The target was the DUF4259 domain-containing protein from Listeria.

Target sequence: MTYTSKGLTGMGAWGYEPWDNDIAADWFGSFMEKVDTNFLLAEIKSLDLTDIDYDGDRARALAHVMGALGRTYIWPIDKADELDEAVAYLISYLEKMLETGSEYMDAWDGNEEIKLSLTKQIEALKNLK

Starting minibinder: ERSRQAEKYLEQIKAKASKISLPPSEKEKKSVKTLERRADTFYELGIFSEEDYREAKDFLRRF

This is the structural model for those sequences.
Amino acid sequence: MTYTSKGLTGMGAWGYEPWDNDIAADWFGSFMEKVDTNFLLAEIKSLDLTDIDYDGDRARALAHVMGALGRTYIWPIDKADELDEAVAYLISYLEKMLETGSEYMDAWDGNEEIKLSLTKQIEALKNLK
Amino acid sequence: ERSRQAEKYLEQIKAKASKISLPPSEKEKKSVKTLERRADTFYELGIFSEEDYREAKDFLRRF
Repeated sequence: MTYTSKGLTGMGAWGYEPWDNDIAADWFGSFMEKVDTNFLLAEIKSLDLTDIDYDGDRARALAHVMGALGRTYIWPIDKADELDEAVAYLISYLEKMLETGSEYMDAWDGNEEIKLSLTKQIEALKNLK
Repeated sequence: ERSRQAEKYLEQIKAKASKISLPPSEKEKKSVKTLERRADTFYELGIFSEEDYREAKDFLRRF
């Protein structure tokens, strides 16, 4: 069975995804008012390129969180510039971790599974909408 | 006629853009591009109609 415009009529919806409706959009706005977005931005900016093996796990956790919260329909527009800058830095940080011979990859002994996982995170952030 | 979410986001884009200098500084040029990308995404996601999208892009073109 396919969804039709008739199924969307009267529901305040414009698509079939969990975010494609008025109630979800309003809820995201309310939720993000309670999230310390400045803390998240500061945590990303504090990632230390000179200590990748120590900060790498924190970088990966932040990347996971920003993959959910950094979406256009969730993140507050007043901080859109800060988001774009932070995501760009986070991508470059993760790319440094992925480099052959990096302290992070050396700690993993070049493990192919961690390489794949990290690569997927980088691509998710690059395609973040 | 305009959805409530489209009205909200369009107002937010215009409000943010209204703080940008004419002509914009180099940092502010990046902010304009960020807002343009936001408008593009709202259109792609179906939140903006073609008319909403055009209004947002026309407003941002002034910079």

All structures and substitution effects described here were predicted computationally, not measured.

## Mutant 1: Q5H, F42L

With Q5H and F42L applied to the starting design, binding was predicted to weaken. The binder's Gln5 had rested against target Trp14, Asp22 and Ala25 and hydrogen-bonded to Asp26, while its Phe42, on helix 2, lay against target Thr72. The mutant could not be placed reliably, and because both helices changed at once, neither substitution could be blamed alone. The starting design remained the current lead.

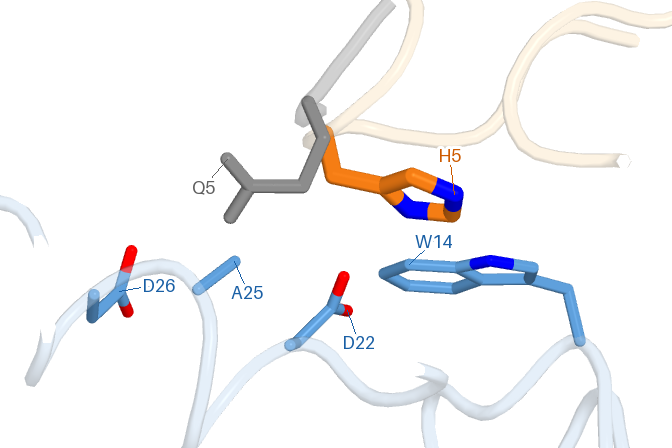
Q5H beside target Trp14, Asp22, Ala25 and Asp26, with the old side chain gray, the new one orange and target residues blue. Only one of the repeated predictions is pictured each time, with dashes for its possible hydrogen bonds; the text follows the consensus of the predictions, so the two can differ.

## Mutant 2: Q12A

Q12A seemed to enhance predicted affinity, and this mutant became the current lead. Binder position 12, in helix 1, touched target Ile77 both before and after, so that contact alone did not explain the gain. A small nonpolar methyl group may simply have been a better neighbour for isoleucine than a long polar amide.

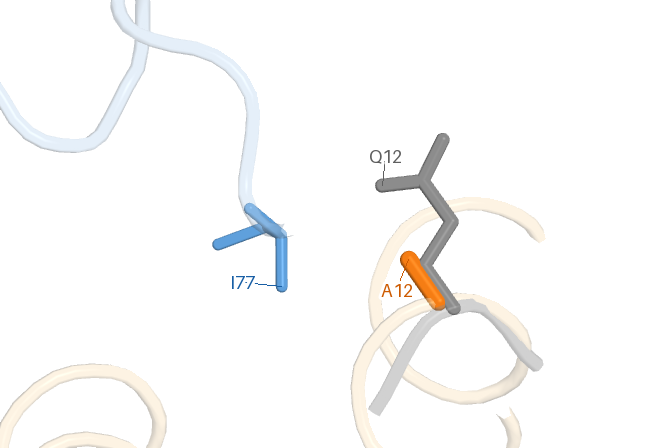
Q12A next to target Ile77.

## Mutant 3: Y9N, T34R, F42S

Per the model, Y9N, T34R and F42S together probably lowered affinity sharply, and they were dropped. The binder's Thr34 had hydrogen-bonded to target Asp81 and Asp84, its Phe42 had covered target Thr72 and Ile77, and its Tyr9 had only grazed the surface. No dependable complex emerged. Losing two aromatic rings or crowding the threonine site could each have contributed.

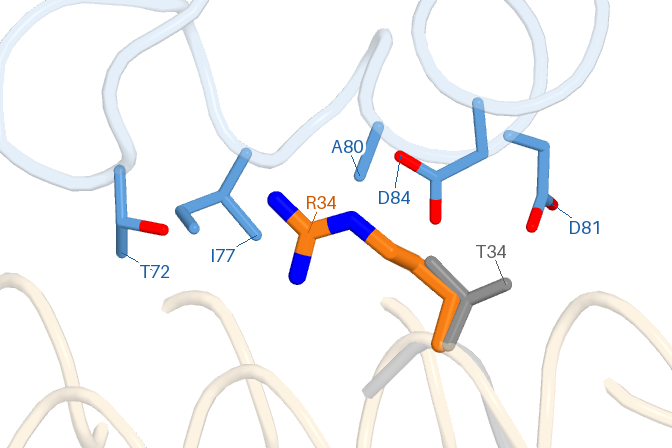
T34R laid onto the earlier design's pose, near target Ala80, Asp81 and Asp84.

## Mutant 4: T41K, G46V

The T41K and G46V mutant was expected to lose much of the current lead's affinity. Binder Thr41 had sat against target Thr72 and Lys129, and the binder's loop residue Gly46 had brushed target Trp14. The mutant's placement was uncertain, but the new lysine might have repelled Lys129, or valine might have strained a turn that needed glycine's flexibility.

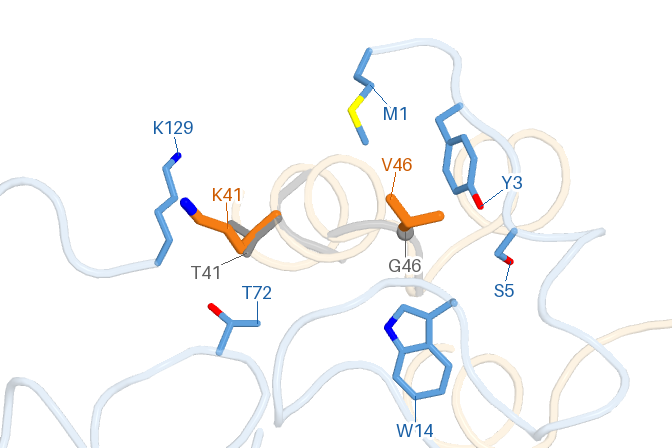
T41K and G46V laid onto the earlier design's pose, near target Trp14, Thr72 and Lys129.

## Mutant 5: R4F, Q5R

When R4F and Q5R were applied, modelled binding stayed about the same, so the current lead was kept. Binder position 4 gave up its salt bridges to target Asp22 and Asp26, but the new Arg5 bridged to both, and binder Lys8 also paired with Asp26. This looked like compensation, with the acidic patch accepting positive charge from elsewhere on helix 1.

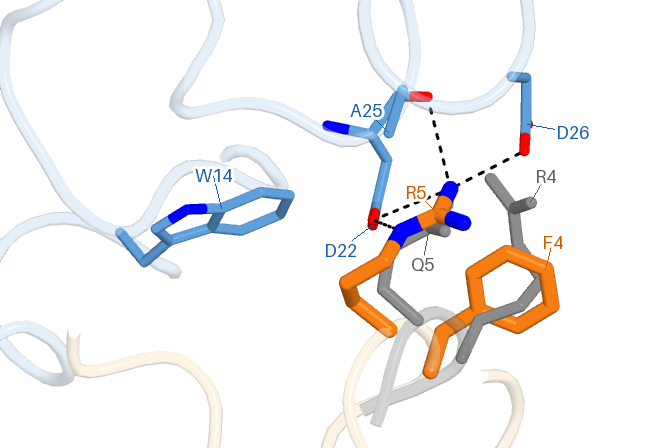
Q5R and R4F with target Trp14, Asp22, Ala25 and Asp26.

## Mutant 6: R37A

R37A appeared to diminish predicted affinity greatly. Arg37, on binder helix 2, had formed a salt bridge with target Asp84, and with alanine there the binder had no trustworthy placement. As a lone substitution, this was good evidence that the arginine mattered, most likely through that charge pair.

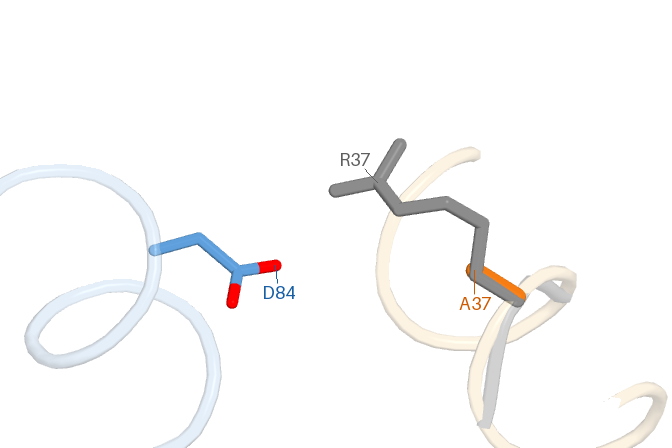
R37A laid onto the earlier design's pose, beside target Asp84.

## Mutant 7: R4N

According to the model, R4N probably lowered affinity. The binder's short, neutral Asn4 only just reached target Asp22, and the salt bridges to Asp22 and Asp26 disappeared. Extra packing around target Ile77 did not make up the difference. Unlike mutant 5, this one had no replacement arginine next door, which supported the idea that the patch needed a positive partner.

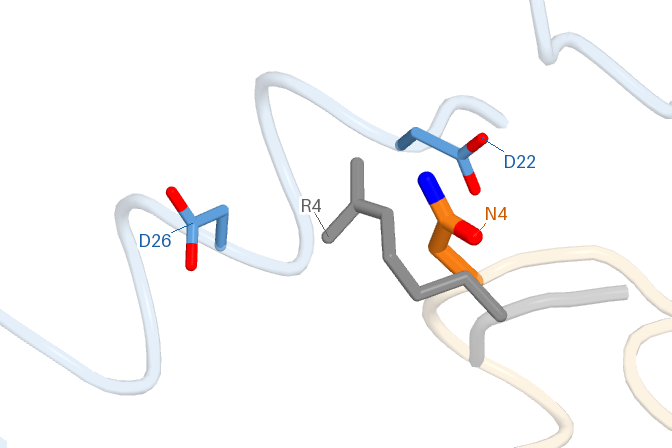
R4N with target Asp22 and Asp26.

## Mutant 8: E1Q, Q5F, T41S

The mutant carrying E1Q, Q5F and T41S was predicted to gain affinity and became the current lead. Binder Phe5 kept glutamine's packing against target Trp14 and Ala25, added Tyr73, and hydrogen-bonded to Asp22 through its backbone. Binder Ser41 gained a hydrogen bond to target Thr72, while position 1 made no lasting contact either way. A ring between two target aromatics was an appealing explanation, although none of the three substitutions was tested alone.

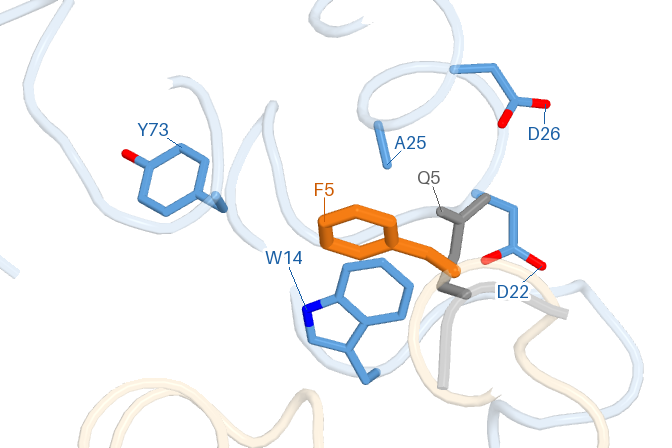
Q5F among target Trp14, Asp22, Ala25, Asp26 and Tyr73.

## Mutant 9: K8L, A12E, S31A

With K8L, A12E and S31A in place, binding was expected to weaken severely, and no convincing complex formed. Glutamate put a charge where binder Ala12 had met the hydrophobic target Ile77. The binder also lost the Ser31 hydroxyl that had bonded to target Asp81, along with a lysine near target Asp26. Any of these could have hurt, especially as the binder became more negative against an acidic surface.

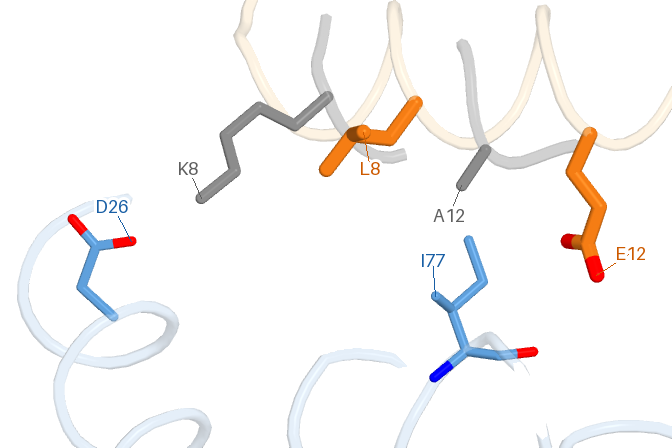
A12E and K8L with target Ile77 and Asp26.

## Mutant 10: S3T, K14L

S3T with K14L seemed to improve computed affinity, and both were carried forward. In the binder's N-terminal loop, Ser3 had touched target Trp14 and hydrogen-bonded to Asp22. Thr3 traded that bond for broader packing along the target loop at Thr9, Gly12, Ala13 and Trp14, plausibly helped by its extra methyl group. Binder position 14 stayed off the interface, though leucine could have acted through helix 1 itself.

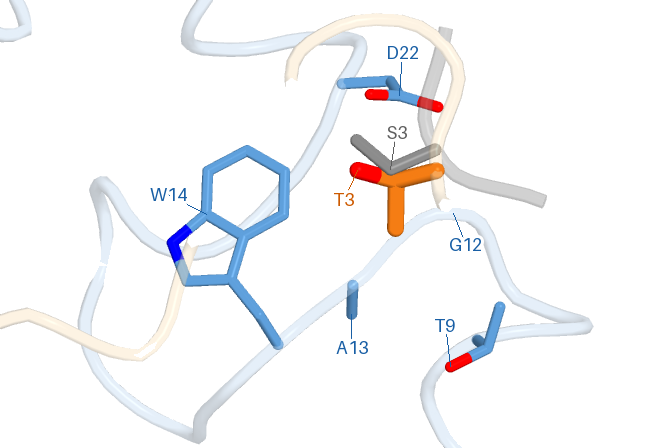
S3T with target Thr9, Gly12, Ala13, Trp14 and Asp22.

## Mutant 11: S31E, L35F, E44D

In the model, S31E, L35F and E44D probably reduced affinity. Binder Asp44 preserved the salt bridge to target Lys129, and binder Phe35 made fuller contact with target Ile77. However, hydrogen bonds were lost from binder position 31 to target Asp81 and from binder Thr34 to target Asp84. Placing a glutamate beside Asp81 was a likely cost, but it was not isolated.

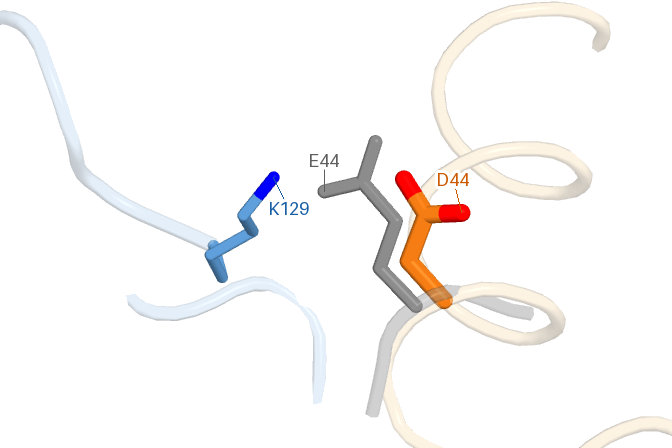
E44D beside target Lys129.

## Mutant 12: R38W

The R38W mutant was predicted to lose affinity and was set aside. Binder Arg38 had lain against target Thr72 and Ala80 while pairing with Asp84. Tryptophan extended the packing to target Trp75 and Ile77, but the salt bridge went, as did binder Thr34's contacts with target Asp81. In this background, the added nonpolar contact apparently did not pay for the lost polar interactions.

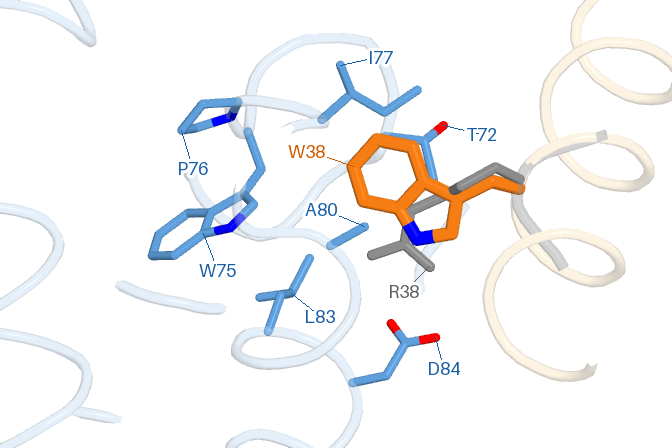
R38W with target Thr72, Trp75, Ile77, Ala80 and Asp84.

## Mutant 13: I13V, F42K

Once I13V and F42K were introduced, modelled binding weakened drastically, leaving no reliable pose. Binder Ile13 had only skimmed target Ile77, whereas binder Phe42 had pressed against target Thr72 and Tyr73. Replacing that ring with a flexible, charged chain seemed the likelier cause, although the smaller valine could also have loosened the binder's own packing.

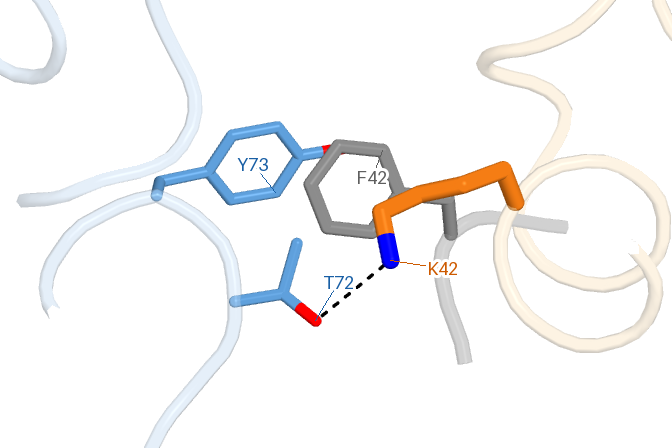
F42K beside target Thr72 and Tyr73.

## Mutant 14: F5H, K16H

F5H with K16H appeared to cut predicted affinity heavily. Binder His5 hydrogen-bonded to target Asp22 and Asp26 but no longer reached Tyr73. Binder His16 lost lysine's salt bridge to target Asp78 and its contact with Ile77, and binder Thr3 let go of target Thr9, Gly12 and Ala13. Histidine's hydrogen bonds seemingly could not offset losses at both ends of helix 1.

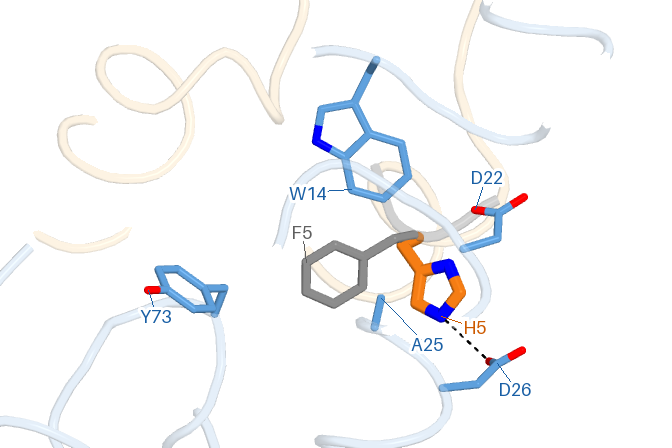
F5H among target Trp14, Asp22, Ala25, Asp26 and Tyr73.

## Mutant 15: T34R

Per the model, T34R alone probably lowered affinity by a wide margin. Binder Thr34 had fitted against target Ala80 and Asp81, hydrogen-bonding to Asp81 and Asp84, and the mutant could not be positioned with confidence. Arginine might look ideal beside two aspartates, but a compact fit apparently mattered more than charge. This substitution might also have been enough to account for mutant 3.

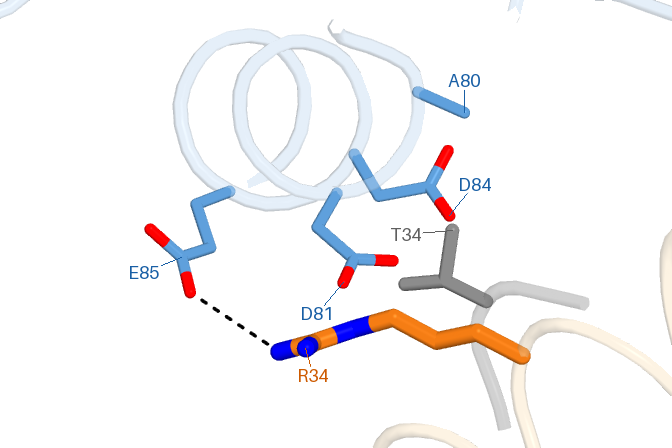
T34R with target Ala80, Asp81, Asp84 and Glu85.

## Mutant 16: R2K, L45I, I47V

The R2K, L45I and I47V mutant was expected to lose a great deal of affinity. Binder Lys2 still grazed target Thr9, and binder Val47 still met target Trp14. The clearest change was at binder position 45, where leucine had packed against target Tyr73 and Lys129 but isoleucine made only glancing contacts. Branching nearer the backbone may have spoiled the fit, though the contacts did not fully explain so large a drop.

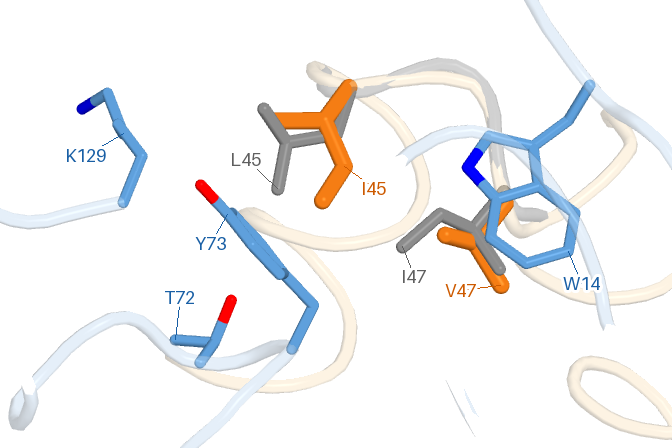
L45I and I47V with target Trp14, Thr72, Tyr73 and Lys129.

## Mutant 17: Q1S, T3W

When Q1S and T3W were applied, binding was predicted to become far weaker. In the current lead, Gln1 touched target Thr9, and Thr3 nestled against target Thr9, Gly12, Ala13 and Trp14. The mutant gave no credible arrangement to inspect. Tryptophan may have been too large for a site that had accepted serine and threonine, though Q1S could have contributed.

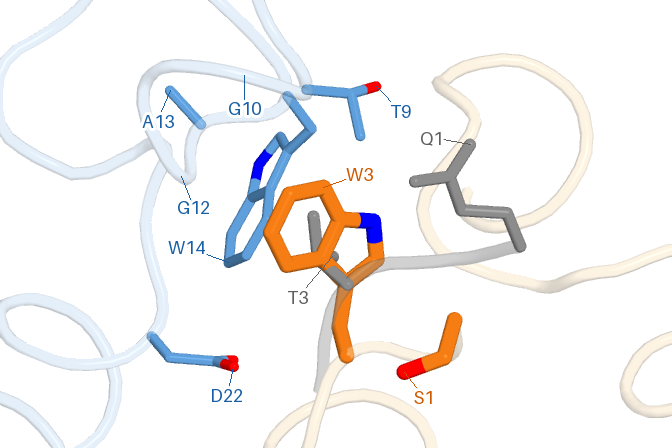
T3W and Q1S near target Thr9, Gly12, Ala13 and Trp14.

## Mutant 18: Y9A, R38W, Y43L

Y9A, R38W and Y43L together seemed to enhance predicted affinity, making this the current lead. As in mutant 12, binder Trp38 lay against target Thr72, Trp75, Ile77 and Ala80, but here it also reached Leu83 and hydrogen-bonded to Asp84. Binder Ala9 largely withdrew from target Ile77 as binder Ile13 gained contact with it, and position 43 remained off the interface.

Since R38W alone had been unfavorable, the gain depended on one or both companions. Perhaps removing a bulky tyrosine let the tryptophan settle where it could both pack and keep a polar link to Asp84.

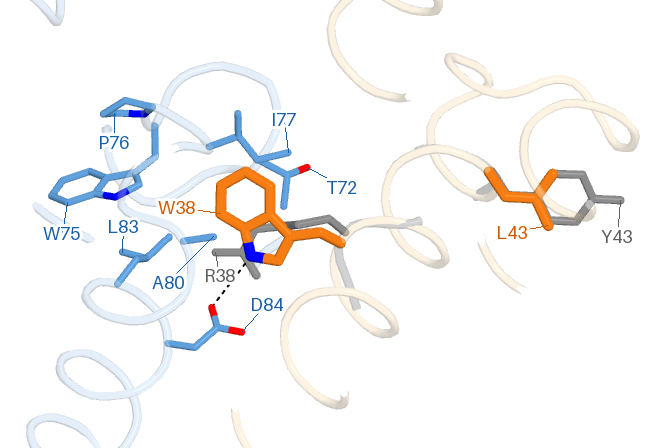
R38W and Y43L, shown with target Thr72, Trp75, Ile77, Ala80, Leu83 and Asp84.

## Mutant 19: S31H, F42H

By the model's estimate, S31H with F42H probably lowered affinity steeply. Binder Ser31 had bonded to target Asp81, and binder Phe42 had rested on target Thr72. The mutant moved to a different site, with its His31 at target Asp51 and Tyr54 and its His42 at target Phe39, Ala42 and Glu43. These contacts more likely reflected disruption of the original interface than a useful alternative.

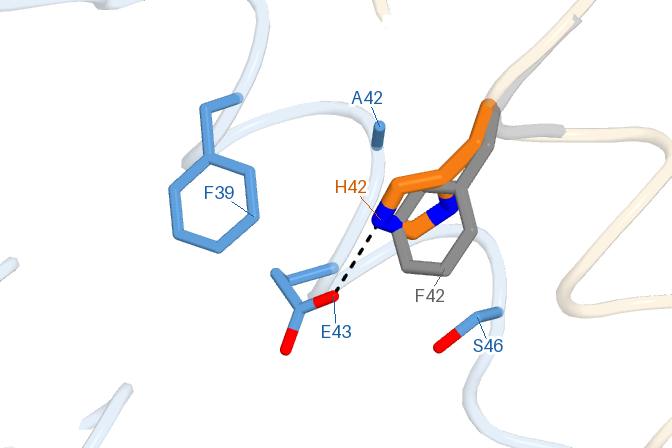
F42H near target Phe39, Ala42, Glu43 and Ser46, with the old binder laid onto the new pose.

## What the predictions favored

The best design was mutant 18, predicted to bind far better than the start, with a confidently modelled interface. It carried E1Q, S3T, Q5F, Y9A, Q12A, K14L, R38W, T41S and Y43L.

Final sequence: QRTRFAEKALEAILAKASKISLPPSEKEKKSVKTLERWADSFLELGIFSEEDYREAKDFLRRF

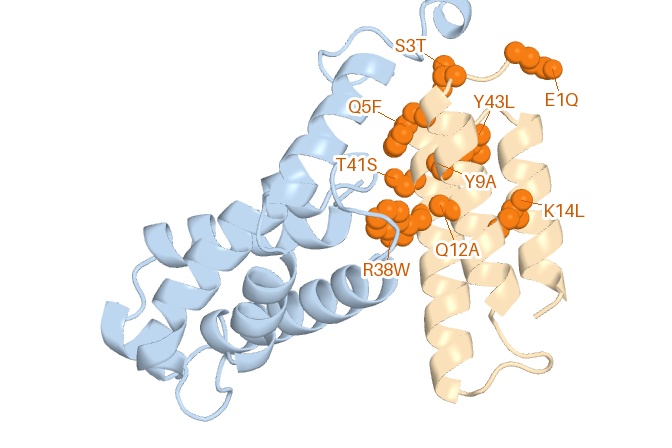
The final complex, with the target pale blue, the binder pale orange and side chains that differ from the start as orange spheres.

Along the binder's N-terminus and helix 1, the predictions favored a compact Thr3 against the target's Trp14 loop, an arginine facing target Asp22 and Asp26, and Phe5 against target Trp14 and Tyr73. Target Ile77 suited nonpolar neighbours, particularly a small one at binder position 12.

On helix 2, they favored the short hydroxyl side chains of Ser31 and Thr34 for target Asp81 and Asp84, with binder Arg37 supplying the salt bridge. Binder Trp38 was preferred over arginine only alongside Y9A and Y43L. Farther along, binder Ser41 and Phe42 covered target Thr72, binder Leu45 met target Tyr73, and an acidic residue at position 44 paired with target Lys129.

The clearest things to avoid in the binder were removing Arg37, removing Arg4 without a nearby replacement charge, and putting arginine at position 34. Mutants with glutamate at 12 or 31, histidine at 5, tryptophan at 3, lysine at 41, isoleucine at 45 or any tested replacement for Phe42 were also predicted to bind less well, though each of those came with other substitutions.